# A nanobody against a VRR-NUC domain-containing protein

Our target was a VRR-NUC domain-containing protein: MKETTLEKYLVKEITKLNGLCLKWVAPGTRGVPDRIIIMPEGKTYFVEMKQEKGKLHPLQKYVHRQFENRDHRVYVLWNKEQVNTFIRMVGGTFGD

We started from this nanobody: EVQLVESGGGLVQAGGSLRLSCVASGIIVRRIQMAWYRQPPGNERDWVATIVGRLEMYADSVKGRFTVSRDNAKNTLYLQMNSLEPEDTATYYCWDRYDDIWGQGTLVTVSS

Residues are numbered sequentially along each chain, without an antibody numbering scheme. The site centred on the target's strand around Y75 and V76, with W78 just beyond, a helical face from E81 to M89, another around H64 and R65, and a loop around K53. Every structure and binding effect here was computed, not measured. Each mutant was built on, and compared with, the best design so far, our baseline.

## The central strand and its neighbours

The R97A mutant was predicted to bind less tightly than the baseline. In CDR3, the arginine had hydrogen-bonded to the target's G54 backbone and rested against its W78. Alanine kept only the W78 contact, and binder Y37 lost target E52. Perhaps a methyl group filled too little space.

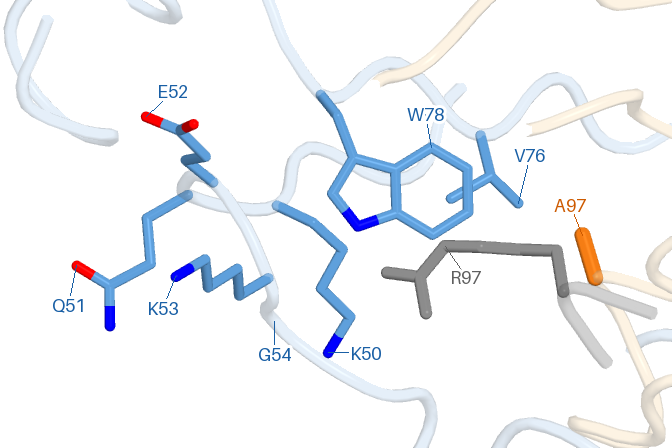
R97A near target G54, V76 and W78, with the old side chain gray, the new one orange and target residues blue. Each close-up shows one of several predicted models, with close polar atoms joined by dashes; the text counts only contacts that most of the models share.

L55Y, in CDR2, seemed to hurt predicted binding badly. Leucine had nestled against target Y75, F86 and M89, whereas the mutant had no reliable binding pose. The ring was plausibly too bulky for this hydrophobic patch.

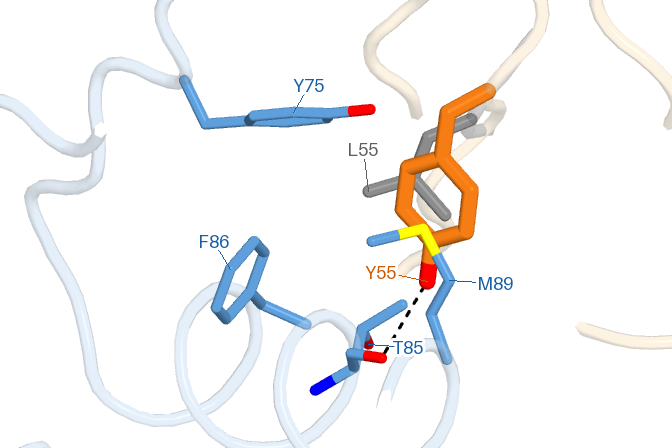
L55Y with target Y75, T85, F86 and M89.

With T50I, also in CDR2, computed affinity was lower. Threonine had only grazed target W78 and Q82. Isoleucine pressed against both, but binder R97 lost W78, so the added bulk may have displaced an existing contact.

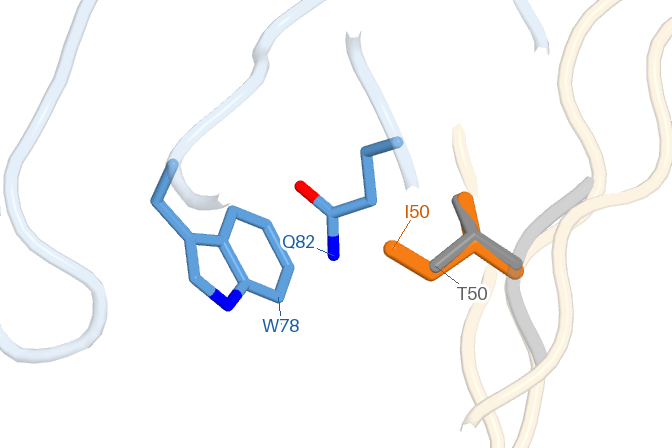
T50I beside target W78 and Q82.

In silico, V52I left affinity about unchanged. This CDR2 side chain kept target Y75 and reached R73, while binder L55 lost target F86. Apparently there was room for another carbon, but little reward.

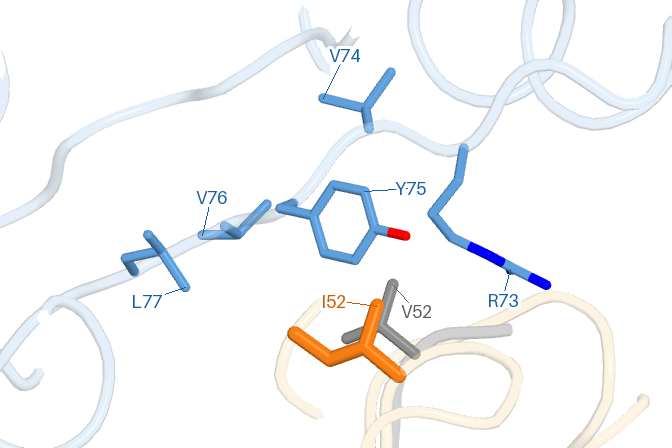
V52I along target R73 to L77.

## Around target E68 and W78

Against the target, I32P was predicted to perform better than the baseline. Isoleucine in CDR1 had made no lasting contact, but proline lay against target E68, and binder R30 gained backbone-mediated hydrogen bonds with target R65 and E68. Proline restricts the backbone and may have held the loop in a helpful shape. We carried I32P forward.

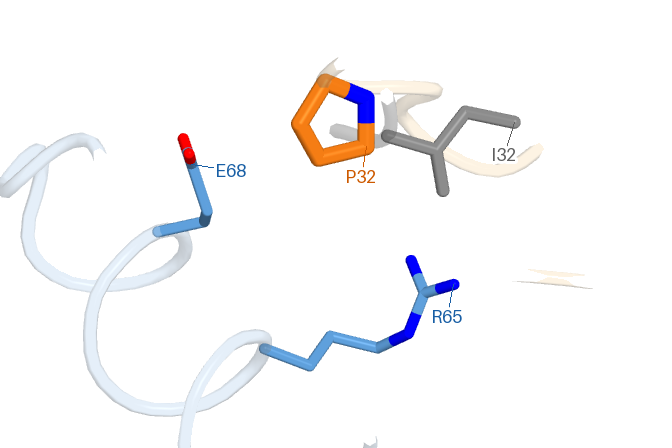
I32P near target R65 and E68.

For R97V, the modelled interface bound better. Valine gave up arginine's hydrogen bond to target G54 but kept contact with V76 and W78, and binder W47 now reached W78 too. So that bond was dispensable, and a compact, branched side chain probably filled the space better than alanine had. R97V joined the baseline.

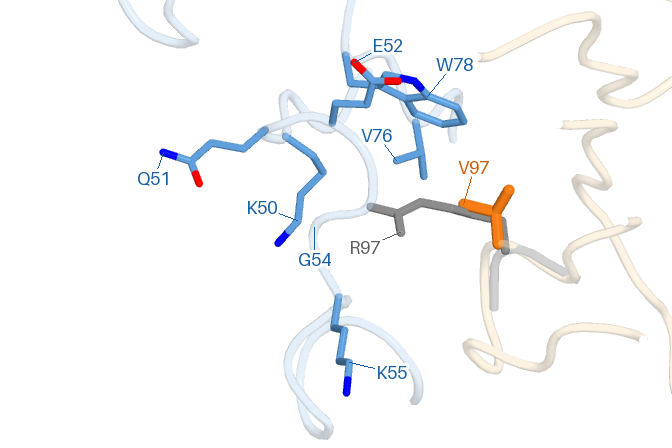
R97V near target G54, V76 and W78.

## The polar edges

The E56T mutant was expected to bind less tightly. Both side chains at this CDR2 position merely brushed target T85, so the contacts did not explain the loss.

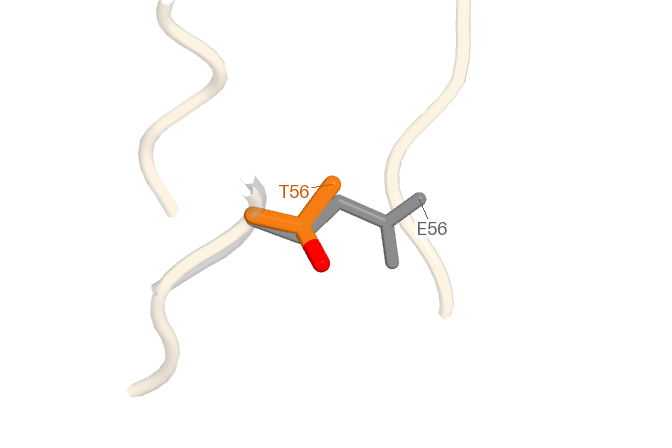
E56T, with no target residue close enough to be drawn.

E56L+D100R seemed to hurt predicted binding. Leucine again only skimmed target T85. In CDR3, arginine traded aspartate's salt bridge with target K55 for a hydrogen bond to the G54 backbone. A positive charge beside lysine was a plausible cost, but we could not separate the two mutations.

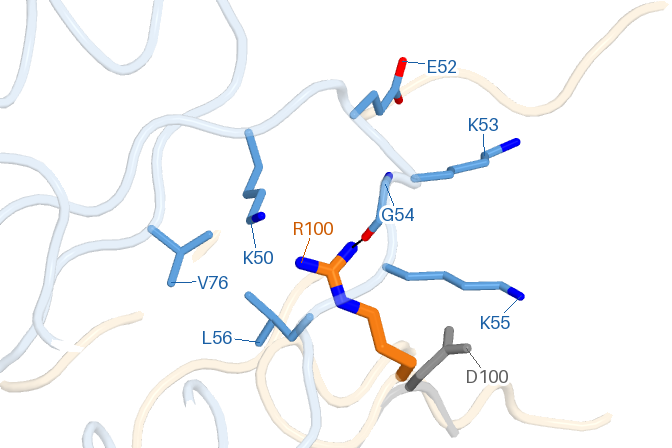
D100R near target K53, G54, K55 and L56.

With D100I alone, computed affinity was lower. Isoleucine still touched target K55 but could not form the salt bridge, and binder R30 lost its bonds to target R65 and E68. Both replacements at 100 thus pointed toward keeping the negative charge.

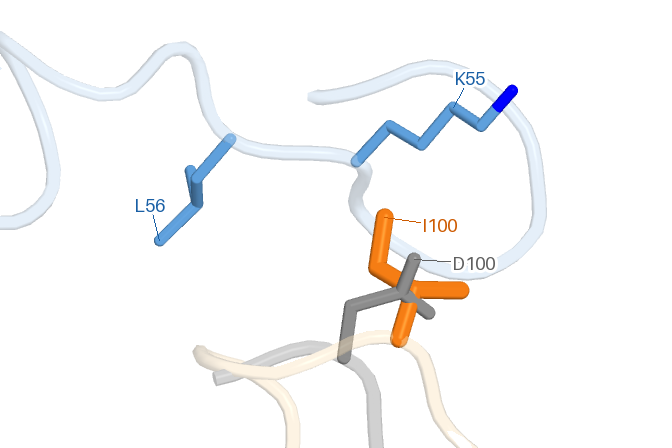
D100I beside target K55 and L56.

## CDR2 and the Y75 patch

In silico, L55K lowered affinity sharply. Leucine had touched target Y75, T85 and M89. Lysine retained only Y75, and binder Y37 lost its hold on target W78. A charged side chain probably suited this greasy surface poorly.

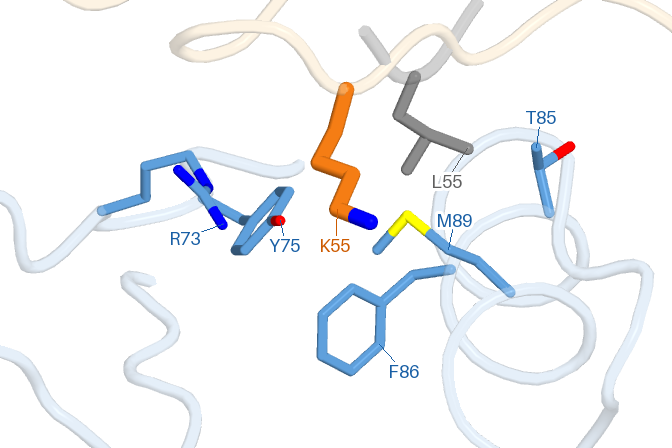
L55K with target R73, Y75, T85, F86 and M89.

The G53K form was predicted to perform far worse. Glycine in CDR2 had scarcely met target R73, and lysine scarcely met R73 or Y75. Farther off, binder D99 lost its salt bridge to target K61. Repulsion from R73 or a need for glycine's backbone freedom could have been responsible, though the contacts settled neither.

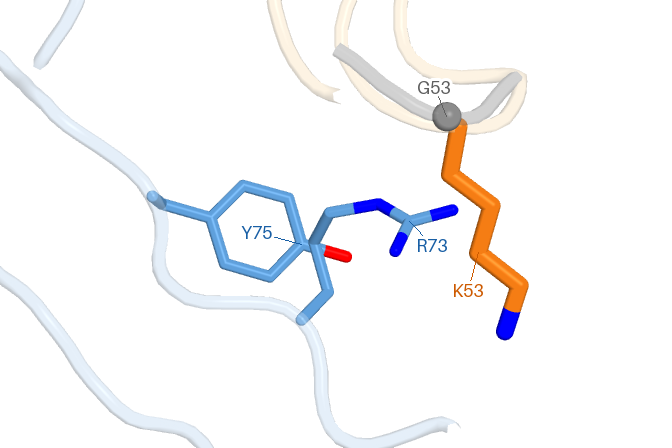
G53K near target R73 and Y75.

For P32Q+L55I, the modelled interface bound far worse. Glutamine lost proline's contact with target E68, and binder R30 lost its bonds to target R65 and E68. Isoleucine kept target Y75 and M89 but exchanged T85 for F94. Either mutation, or both, could have caused the drop.

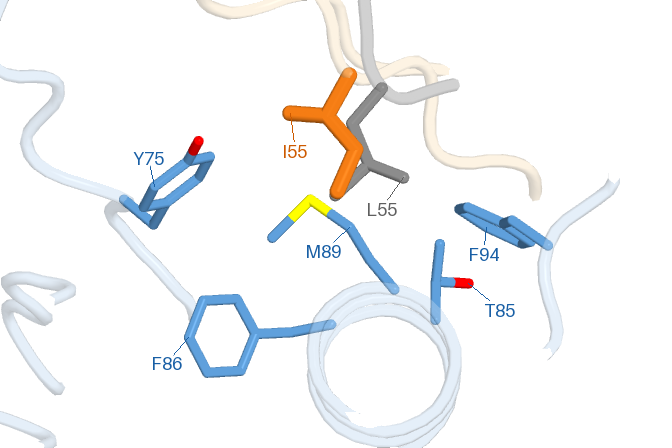
L55I with target Y75, T85, F86, M89 and F94.

The L55M mutant was expected to bind much less tightly. Methionine kept target Y75 and M89 but missed T85, while binder Y37 and W95 lost target K53. Hydrophobicity alone seemed insufficient, suggesting that leucine's shape mattered.

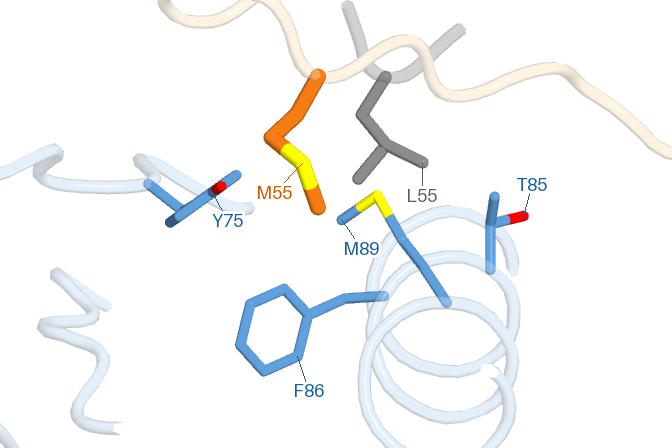
L55M with target Y75, T85, F86 and M89.

## The H64 helix and the Y75 patch

Y98T, in CDR3, seemed roughly neutral for predicted binding. Tyrosine had leaned on target L56 and H64 and hydrogen-bonded to the V74 backbone, whereas threonine made only glancing contacts with L56, K61 and R65. Despite its contacts, the ring apparently offered little net benefit.

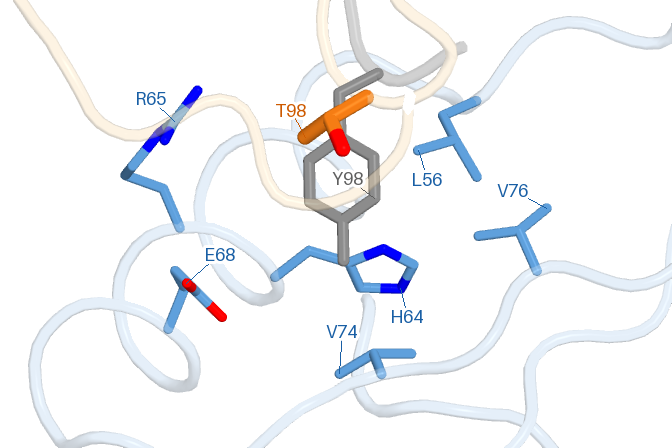
Y98T near target L56, H64, R65 and V74.

With R31A+Y98L, computed affinity was higher. In CDR1, arginine had no stable partner, and alanine just brushed target R65. Leucine at 98 settled against target K61, H64 and R65, and binder E44 gained a salt bridge to target K53. Leucine may have fitted the helix better, or removing arginine may have eased repulsion near R65. Neither was tested alone, and both were carried forward.

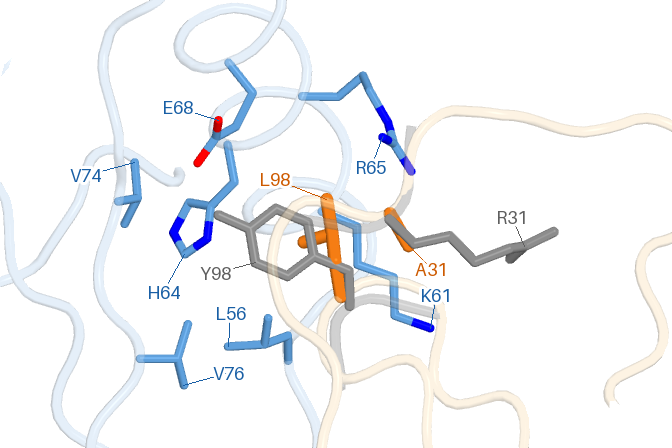
R31A+Y98L near target K61, H64, R65 and E68.

In silico, L55P lowered affinity steeply. Of leucine's target partners, Y75, T85, F86 and M89, proline retained only M89, and binder Y37 and W47 both lost target W78. Proline probably lacked the reach and may have distorted the loop.

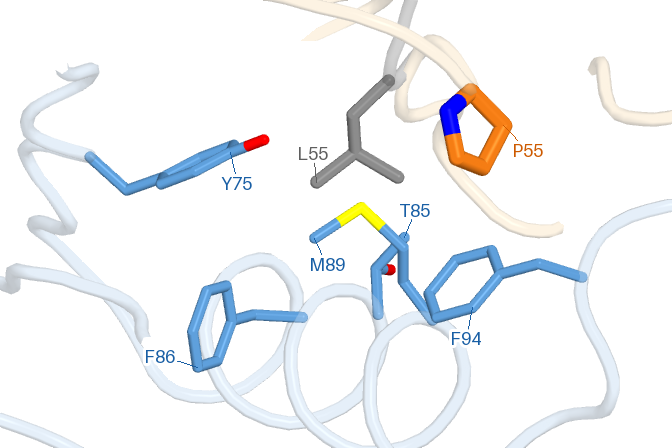
L55P with target Y75, T85, F86, M89 and F94.

## The whole interface

The best design was R31A+I32P+R97V+Y98L, predicted to bind far better than the start, with a confidently modelled interface: EVQLVESGGGLVQAGGSLRLSCVASGIIVRAPQMAWYRQPPGNERDWVATIVGRLEMYADSVKGRFTVSRDNAKNTLYLQMNSLEPEDTATYYCWDVLDDIWGQGTLVTVSS

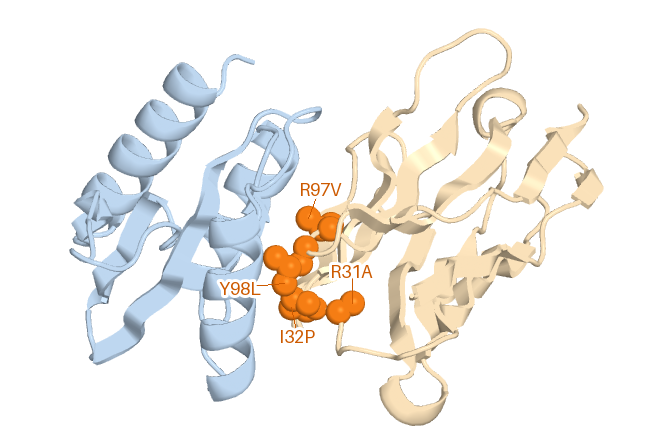
The final complex, with the target pale blue, the binder pale orange and the side chains that differ from the start as orange spheres.

So what did this target want? Above all, the predictions favored leucine at binder position 55, against target Y75, T85, F86 and M89. Every mutant that replaced it fared far worse. They also favored compact, nonpolar side chains: valine at 97 against target V76 and W78, proline at 32 against E68, and leucine at 98 along the H64 helix, the last supported only together with alanine at 31.

Binder Q33, Y37, W47, M57 and W95 carried much of the remaining interface, though none was varied. At the edges, the predictions favored keeping binder D100 opposite target K55, along with binder T50, G53 and E56, while position 52 accepted valine or isoleucine. The things to avoid were extra bulk at 50, lysine at 53, alanine at 97, loss of the acid at 56 or 100, and even conservative changes at 55.